# Designing a minibinder for dihydrofolate reductase

Target, dihydrofolate reductase: MIVSAIAAMSRTGVIGDGVKMPWHLPRDLRRFRDSTMGKPVIMGRRTLESLRGPLPGRLNIALTHSASYRAEGFRIARSIDDAIRIAEEQGGDHGEVMVIGGGVVYQDTAPLWDRLLLTVVEGEFPGGTYFPLAMAKEERWRLVRQEYCAPDSKNAHAHWFLSLERENASHLEAQRFDLSTWLNTQPAPIAG

Starting binder: MKEEAKKELEKEFLEYLKEEGILSPETEKELKKYLKDYVEEVPPEDYKLIFLFLVNKFKFKNQ

Computed backbone of the complex, before any changes:
């Protein structure tokens, strides 16, 4: 089972004020849907409570330590290992589970991520919940894909889509990716 | 069909704003603007995702 995280954050790691992003980016909604459809999704209780029901077409797994917590249309997992086992048994044939937040769930699951699909949103946003940037400093990651998106009439902020993969094999590559360095140094946008 | 689903989403979101005590002529106008952009990105069966992306935008802005 491949464990992937999907997130959107500012350059300083802000992912929202506890549950959600403060930006207007319809393109990121499309990316989220395209990346998660048909796959099991793992979310925290606060993220679940922001939804008006389970996400259609996906196995919805809520990660909580509460023994009595129940929500219609969700599978309840009391540990990360339990959530992964549920995803393996009932998650279809993709062999991938998507961690969709919020901040506590990102922090708790980060040691298990094999892949990270990250949207980096340009601009200044008030913080309250942060993406666990420490994972990038202490882990070996490879940048698989980088895409710049300029703002347009529907998308209020410039943003980047990054695809990162954790190095699981003994690959002695000279090009190590450092997310912290990337966040502090912007490549020049590639003109279309 | 798509237009009918959009009207249902708008109605459901207006009820949400009312339940949260933040429904006003201003927030209703903002909701309609934001929904117009988001409904073009996903098919109607995924309109629940729009709630996830927008719910805190209203709380965040109005708090």
């Amino acid at each position: 089972m491949i464990v992937s995280a999907i997130a959107a954050m500012s350059r300083t790691g802000v992912i929202g004020d506890g549950v959600k992003m403060p930006w207007h980016l319809p393109r990121d909604l499309r990316r989220f849907r395209d990346s998660t459809m048909g796959k099991p999704v793992i979310m925290g209780r606060r993220t679940l409570e922001s939804l008006r029901g389970p996400l259609p077409g996906r196995l919805n797994i809520a990660l909580t330590h509460s023994a009595s917590y129940r929500a219609e249309g969700f599978r309840i997992a009391r540990s990360i290992d339990d959530a992964i086992r549920i995803a393996e048994e009932q998650g279809g044939d993709h062999g991938e589970v998507m961690v969709i937040g919020g901040g506590v769930v990102y922090q708790d699951t980060a040691p298990l991520w094999d892949r990270l699909l990250l949207t980096v949103v340009e601009g200044e946003f008030p913080g309250g919940t942060y993406f666990p940037l420490a994972m990038a400093k202490e882990e070996r990651w490879r940048l698989v894909r980088q895409e710049y998106c300029a703002p347009d009439s529907k998308n209020a902020h410039a943003h980047w889509f990054l695809s990162l993969e954790r190095e699981n094999a003994s690959h002695l590559e000279a090009q190590r990716f450092d997310l912290s360095t990337w966040l502090n140094t912007q490549p020049a946008p590639i003109a279309g | 069909m798509k237009e009918e689903a959009k009207k249902e989403l708008e109605k459901e979101f207006l009820e949400y704003l009312k339940e949260e005590g933040i429904l006003s002529p201003e927030t209703e106008k903002e909701l309609k603007k934001y929904l117009k952009d988001y409904v073009e990105e996903v098919p109607p069966e995924d309109y629940k995702l729009i709630f996830l992306f927008l719910v805190n935008k209203f709380k965040f802005k109005n708090q």

All structures and binding effects described here are computed, with none measured.

## The binder's tail and second helix

Problem: Would the replacement Phe60Tyr leave the binder with any different predicted affinity for the target?

Solution: No, essentially no different. Phe60, in the binder's tail, rests against target Pro22 and Pro126, whereas tyrosine lies against target Val19 and Lys20. The ring seems to trade one surface for a comparable one. The starting binder remains the working design.

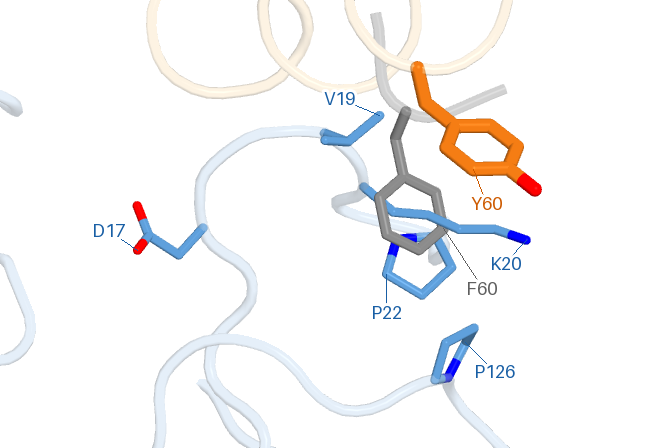
Phe60Tyr near target Val19, Lys20, Pro22 and Pro126, with the old side chain gray, the new one orange and target residues blue. These views use one predicted model apiece and draw its polar contacts as dashes; the text follows the consensus of the predictions, so the two can differ.

Problem: If the binder carried Asp37Phe + Glu41Pro, would its predicted binding get stronger?

Solution: No, it would weaken greatly, and the variant cannot be placed reliably on the target. Both positions lie in helix 2, where Asp37 hydrogen-bonds to target His24 and Glu41 forms a salt bridge with target Arg30. Neither new side chain can do those jobs, and proline may also distort the helix. We discard the pair.

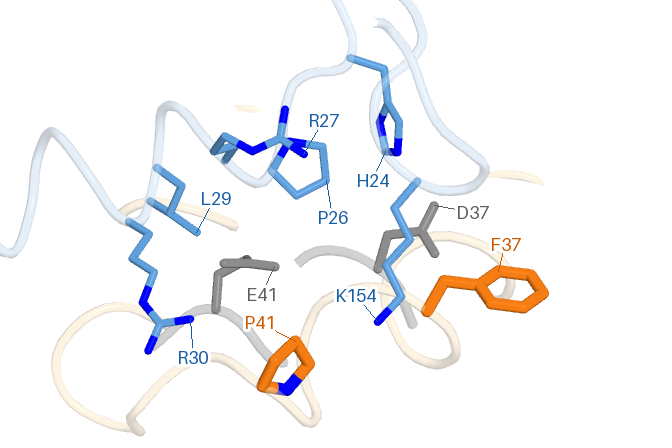
Asp37Phe + Glu41Pro laid onto the earlier pose, near target His24, Pro26, Arg30 and Lys154.

## The third helix and its neighbors

Problem: Is the Leu52Phe + Phe60Tyr variant predicted to be a stronger binder than the working design?

Solution: No, equivalent. In helix 3, Leu52 touches target Leu51, and the larger phenylalanine also reaches target Thr47 and Ser50. Tyr60 keeps the target's prolines and adds its Lys20. Broader contact brings no evident gain, so neither replacement is kept.

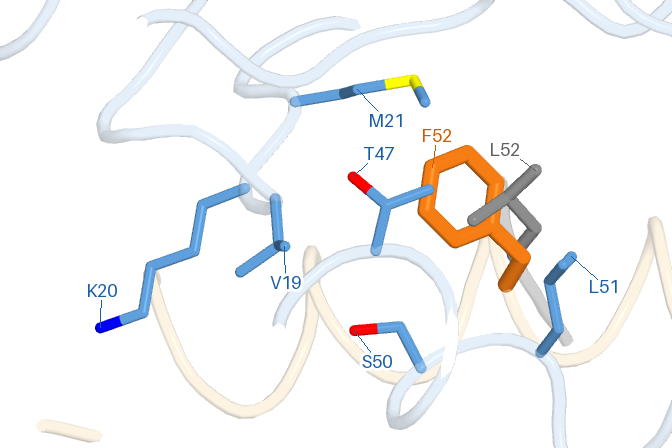
Leu52Phe near target Thr47, Ser50 and Leu51.

Problem: Relative to the working design, is Tyr16Trp + Lys57Tyr modelled as a tighter or a looser binder?

Solution: Neither; the predicted affinity is about the same. Binder position 16, in helix 1, only grazes target Arg52 with either ring. Lys57, in helix 3, brushes target Pro22, Trp23 and His24, and tyrosine settles more firmly against the latter two. That seems to add little, and the working design stands.

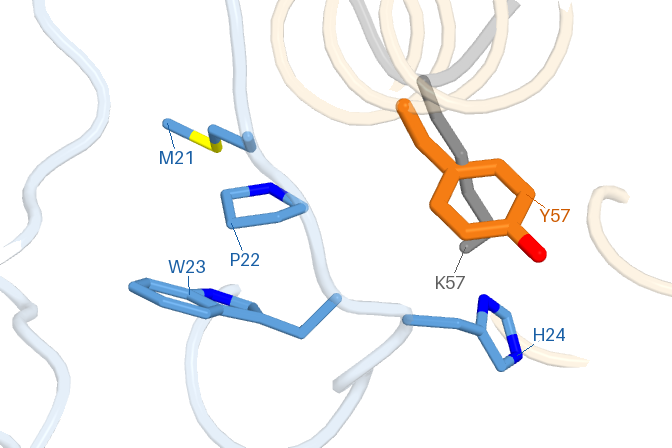
Lys57Tyr near target Pro22, Trp23 and His24.

Problem: Does Glu12Asp + Glu41Leu outperform the working design in predicted binding?

Solution: No, it underperforms. Glu12, in helix 1, forms a salt bridge with target Arg52. Aspartate has the same charge but is one carbon shorter, and makes no lasting contact. Leu41 still touches target Pro26 but gives up the salt bridge to target Arg30. Either loss could be responsible, and we keep both glutamates.

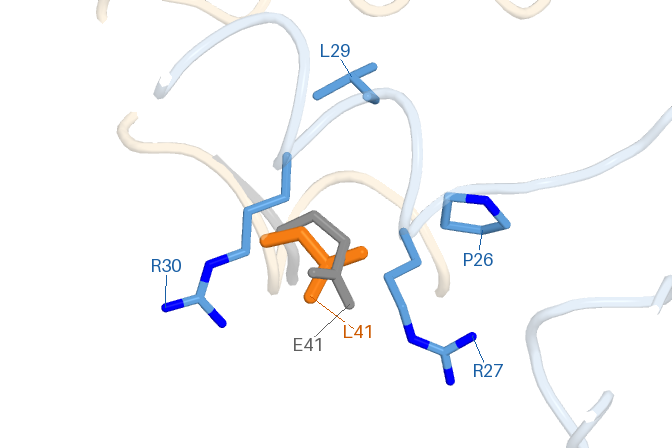
Glu41Leu near target Pro26 and Arg30.

Problem: Would Phe53Gln + Phe60Asp change how well the binder is expected to hold the target?

Solution: Yes, it would bind more weakly. Phe53, in helix 3, nestles among target Met21, Asp28, Leu29 and Phe32, while glutamine retains only Met21 and Leu29. Asp60 leaves the target's prolines for its Lys20. A polar amide probably suits the largely hydrophobic patch poorly, though the tail replacement may share the cost. Both phenylalanines stay.

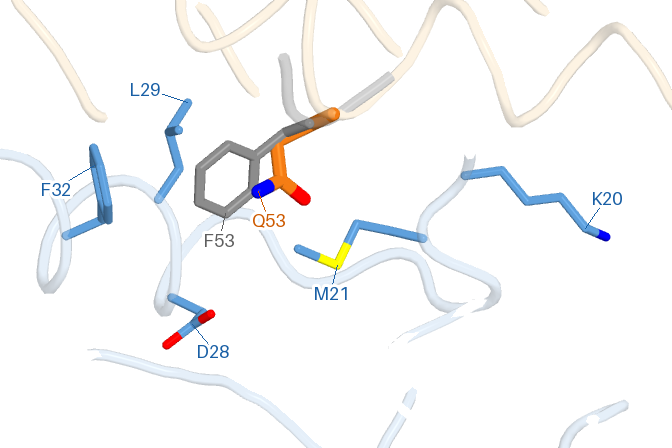
Phe53Gln near target Met21, Asp28, Leu29 and Phe32.

Problem: With Glu12Val + Asp37Ala, would the computed binding get stronger?

Solution: No, it would weaken. Valine cannot form a salt bridge with target Arg52 and scarcely meets it. Alanine keeps contact with target Lys154 but loses the hydrogen bond to target His24. Binder Tyr38 now bonds to that histidine, apparently without making up the difference. The pair is dropped.

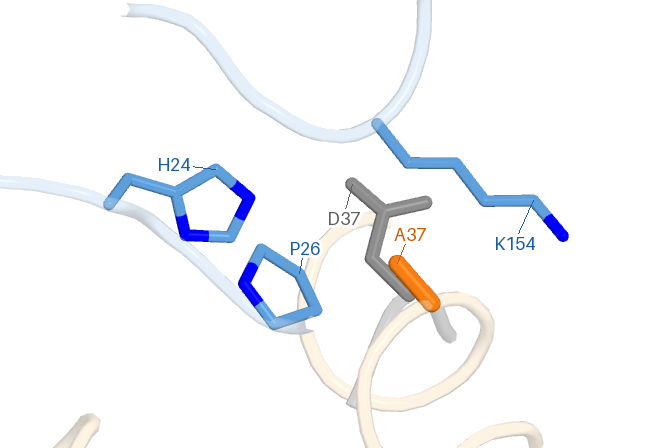
Asp37Ala near target His24, Pro26 and Lys154.

Problem: Is Glu40Leu + Glu41Ile expected to bind more strongly than the working design?

Solution: No, far more weakly, with no trustworthy model of the complex. Binder Glu40 only skims target Lys154, but Glu41 pairs with target Arg30. Removing both charges beside these basic residues is a plausible cause, and branched isoleucine also favors a helix less than glutamate does. Neither replacement goes forward.

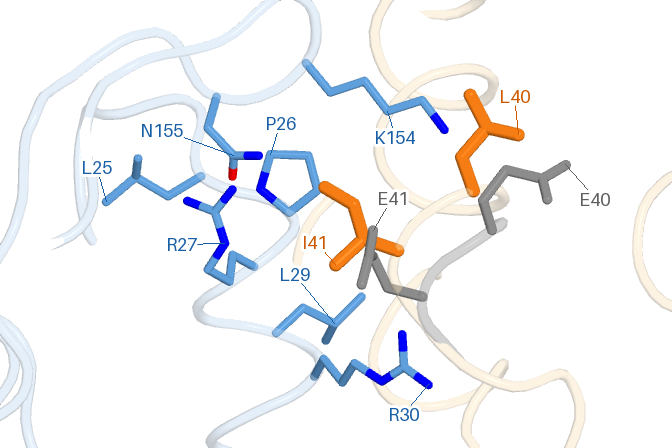
Glu40Leu + Glu41Ile laid onto the earlier pose, near target Pro26, Arg30 and Lys154.

Problem: Is the Tyr38Trp + Phe53Asp variant a tighter or a looser binder in the prediction?

Solution: Much looser, and its position on the target is uncertain. Tyr38, in helix 2, fits against target His24, Leu25, Pro26 and Leu29 and hydrogen-bonds to the Leu25 backbone. Tryptophan may be too bulky there. Asp53, meanwhile, would bring a negative charge into the hydrophobic patch, beside target Asp28. We cannot separate the effects, and keep the original rings.

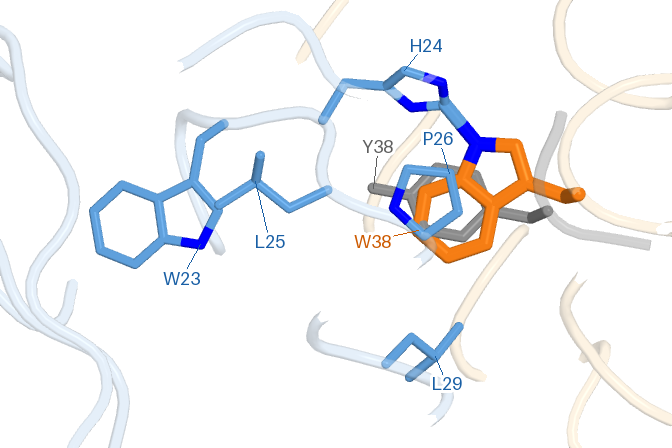
Tyr38Trp near target His24, Leu25, Pro26 and Leu29.

## Beside target Leu51 and Arg52

Problem: Does Glu45Asn + Leu52Met outperform the working design in modelled binding?

Solution: Yes, it outperforms. Binder position 45, in the loop before helix 3, hardly touches the target with either residue. Met52 keeps target Leu51 and extends to target Phe32 and Thr47. Its flexible chain may fit where neither leucine nor the rigid phenylalanine tried earlier reaches Phe32. Elsewhere, binder Val55 gains target Ser50 and binder Lys57 bonds to the target's Trp23 backbone, although binder Glu41 and Phe60 lose contacts. Credit belongs to the pair, which enters the working design.

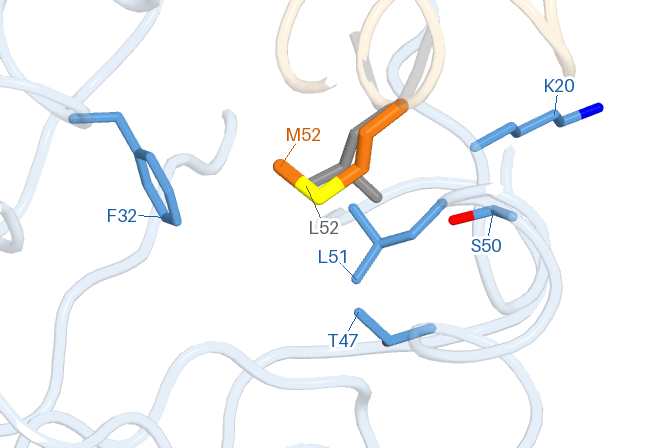
Leu52Met near target Phe32, Thr47 and Leu51.

Problem: Would Lys48Glu make any difference to predicted binding?

Solution: Yes, the binder would bind more strongly. Lys48, in helix 3, hydrogen-bonds to the backbone of target Arg52, putting a positive charge near a positive side chain. Glutamate forms a salt bridge with that arginine and also touches target Pro56. This replacement acts alone, and better charge matching is the likely explanation, even though binder Tyr38 loses hold of target Leu25. Glu48 joins the working design.

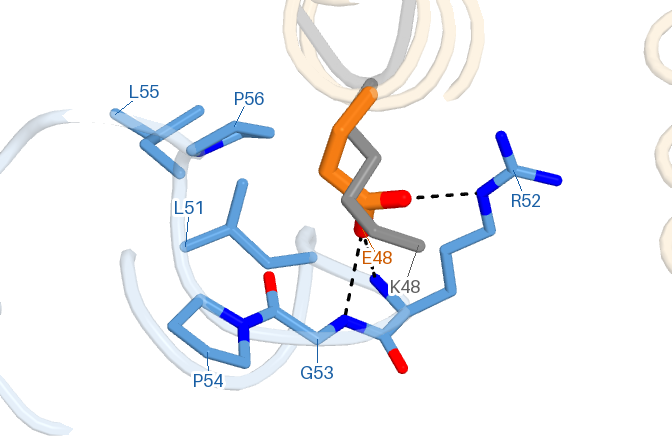
Lys48Glu near target Arg52, Gly53 and Pro56.

## The target's Met21 loop and the second helix

Problem: If the binder carried Lys57His, would its modelled binding get stronger?

Solution: No, it would weaken instead. Lys57 lies against target Trp23. Histidine keeps that contact and adds a hydrogen bond to the target's Met21 backbone, while binder Asn56 gains contacts along the same loop and binder Val55 loses target Ser50. These shifts do not clearly explain the decline. Lysine stays.

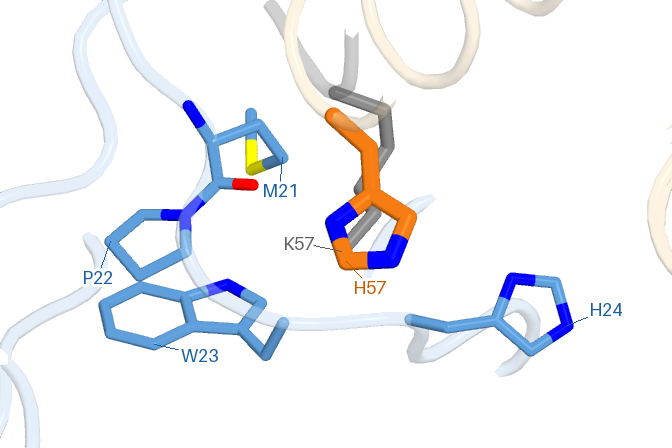
Lys57His near target Met21 and Trp23.

Problem: Is Asp37Phe + Asn56Arg a stronger binder than the working design, as computed?

Solution: No, far weaker. Phe37 retains target Lys154 but loses target Pro26 and the hydrogen bond to target His24. Asn56, in helix 3, sits against target Met21, with a hydrogen bond between their backbones. Arginine loses this and merely brushes the surrounding residues, perhaps because it is too long to settle there. We keep neither.

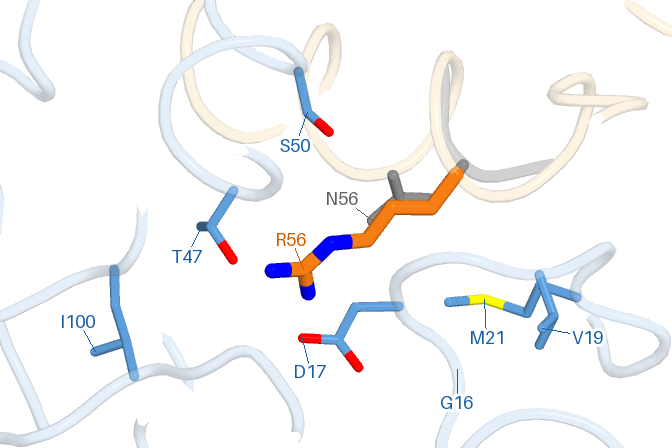
Asn56Arg near target Asp17, Val19, Met21, Thr47 and Ser50.

Problem: Would we expect Glu40Trp + Asn56Ser to bind more tightly or more loosely than the working design?

Solution: Far more loosely, with no dependable binding arrangement. Tryptophan puts bulk in place of an acid near target Lys154. Serine could in principle keep the backbone bond to target Met21, but offers less side chain to rest against it. The earlier contacts cannot tell us which matters more, and the pair is set aside.

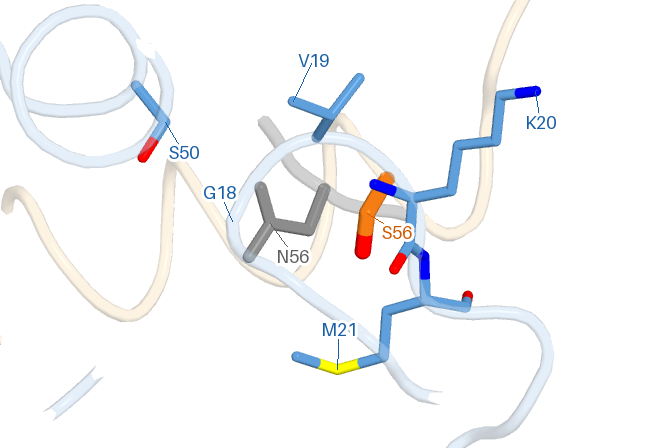
Asn56Ser laid onto the earlier pose, near target Lys20, Met21 and Ser50.

## Around the target's arginines and the binder's tail

Problem: Is Glu48His + Leu49Phe predicted to outperform the working design?

Solution: No, it underperforms badly, and no convincing complex emerges. Histidine removes the acid paired with target Arg52. Leu49, in helix 3, is enclosed by target Leu29, Phe32, Arg33 and Leu55, where a phenyl ring may not fit. The working design is unchanged.

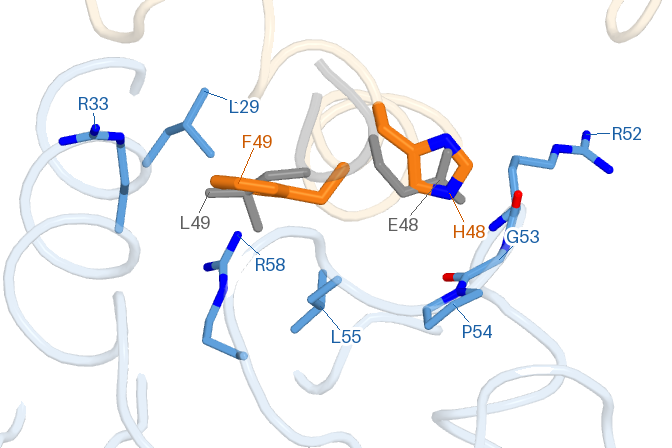
Glu48His + Leu49Phe near target Leu29, Arg33, Arg52 and Leu55.

Problem: Would Glu12Val + Val42Leu alter the binder's computed affinity?

Solution: Yes, it would bind much more weakly. Val12 again gives up the salt bridge to target Arg52, and binder Glu48 loses its own as well. Leu42, in the loop after helix 2, touches target Leu29 and Arg33 just as valine does. Leaving Arg52 without these partners is a likely cause, though leucine's extra bulk could also shift the fit. Both replacements are dropped.

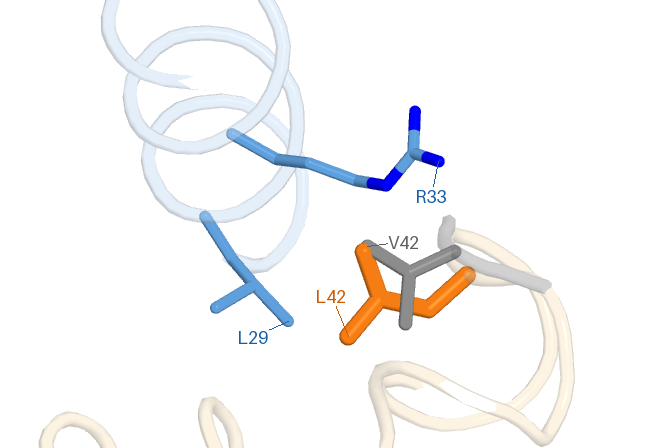
Val42Leu near target Leu29 and Arg33.

Problem: If the binder carried Asn45Glu + Phe51Tyr, would its predicted binding get stronger?

Solution: Yes, it would get stronger. Binder position 45 regains its original glutamate and still only grazes target Pro56. In helix 3, Tyr51 lies against target Arg52 as phenylalanine does, while binder Glu48 trades target Pro56 for target Leu51. A hydroxyl-bearing ring and an added negative charge may suit this arginine-rich surface, but the contacts leave the gain largely unexplained. The pair enters the working design.

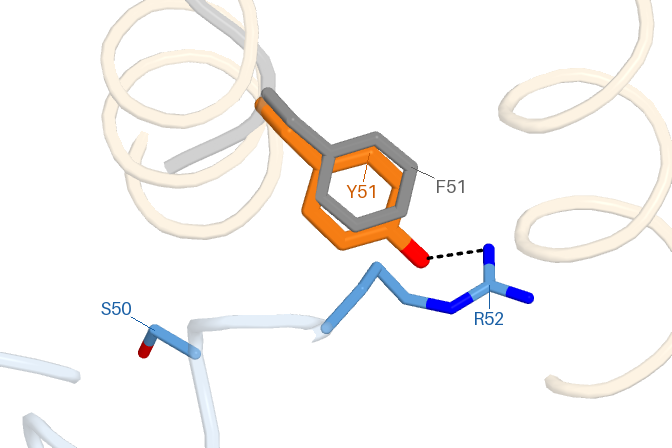
Phe51Tyr near target Ser50 and Arg52.

Problem: Is Lys57His + Phe60Tyr modelled as a stronger binder than the working design?

Solution: No, equivalent. Binder Lys57 already bonds to the target's Met21 backbone, and histidine adds a bond to the Trp23 backbone. Phe60 now has no persistent contact, whereas tyrosine touches target Met21 and Pro22 and bonds to the target's Pro126 backbone. Once more, added contacts near the tail yield no clear benefit, and neither replacement is kept.

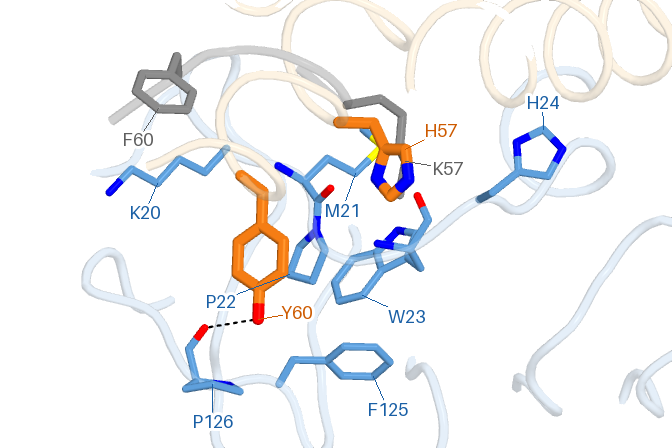
Lys57His + Phe60Tyr near target Met21, Pro22, Trp23 and Pro126.

## The interface as a whole

The best design carries Lys48Glu + Phe51Tyr + Leu52Met. It is predicted to bind far better than the starting binder, with a confidently modelled interface.

Final binder: MKEEAKKELEKEFLEYLKEEGILSPETEKELKKYLKDYVEEVPPEDYELIYMFLVNKFKFKNQ

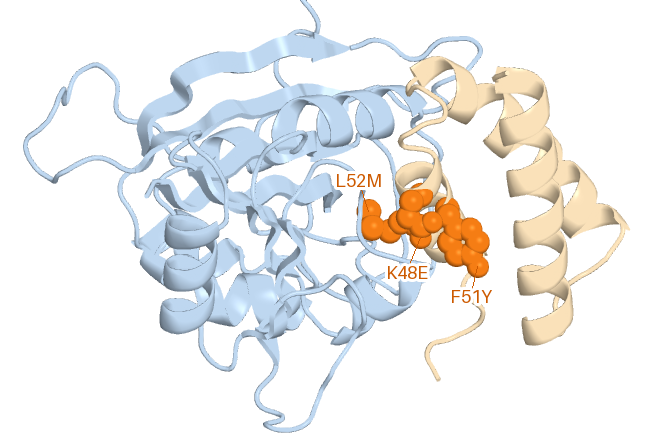
The final complex, with the target pale blue, the binder pale orange and side chains that differ from the start as orange spheres.

The predictions favor a hydrophobic center, with binder Leu49, Met52 and Phe53 gathered around target Phe32, and binder Tyr38 and Val42 against target Leu29. Flexible methionine appears to suit position 52, leucine 49 and an aromatic ring 53.

Around that center they favor acids: binder Asp37 at target His24, Glu41 at Arg30, Glu48 at Arg52, and Asp46, never varied, in salt bridges with Arg33 and Arg58. Glu48 is the one gain shown in isolation, although in the final model it bonds to the backbone of target Arg52 and Gly53 without a salt bridge. Binder Tyr51 also lies against Arg52, while binder Asn56 and Lys57 hold the target's Met21 loop. Glu12 is absent from the final contacts, but every variant replacing it fares worse.

With the caution that most replacements come in pairs, the predictions argue against removing the acids at binder positions 12, 37, 40, 41 and 48, making 53 polar, enlarging 38, 42 or 49, or replacing Asn56. They show no reward for simply adding contacts at 57 and 60.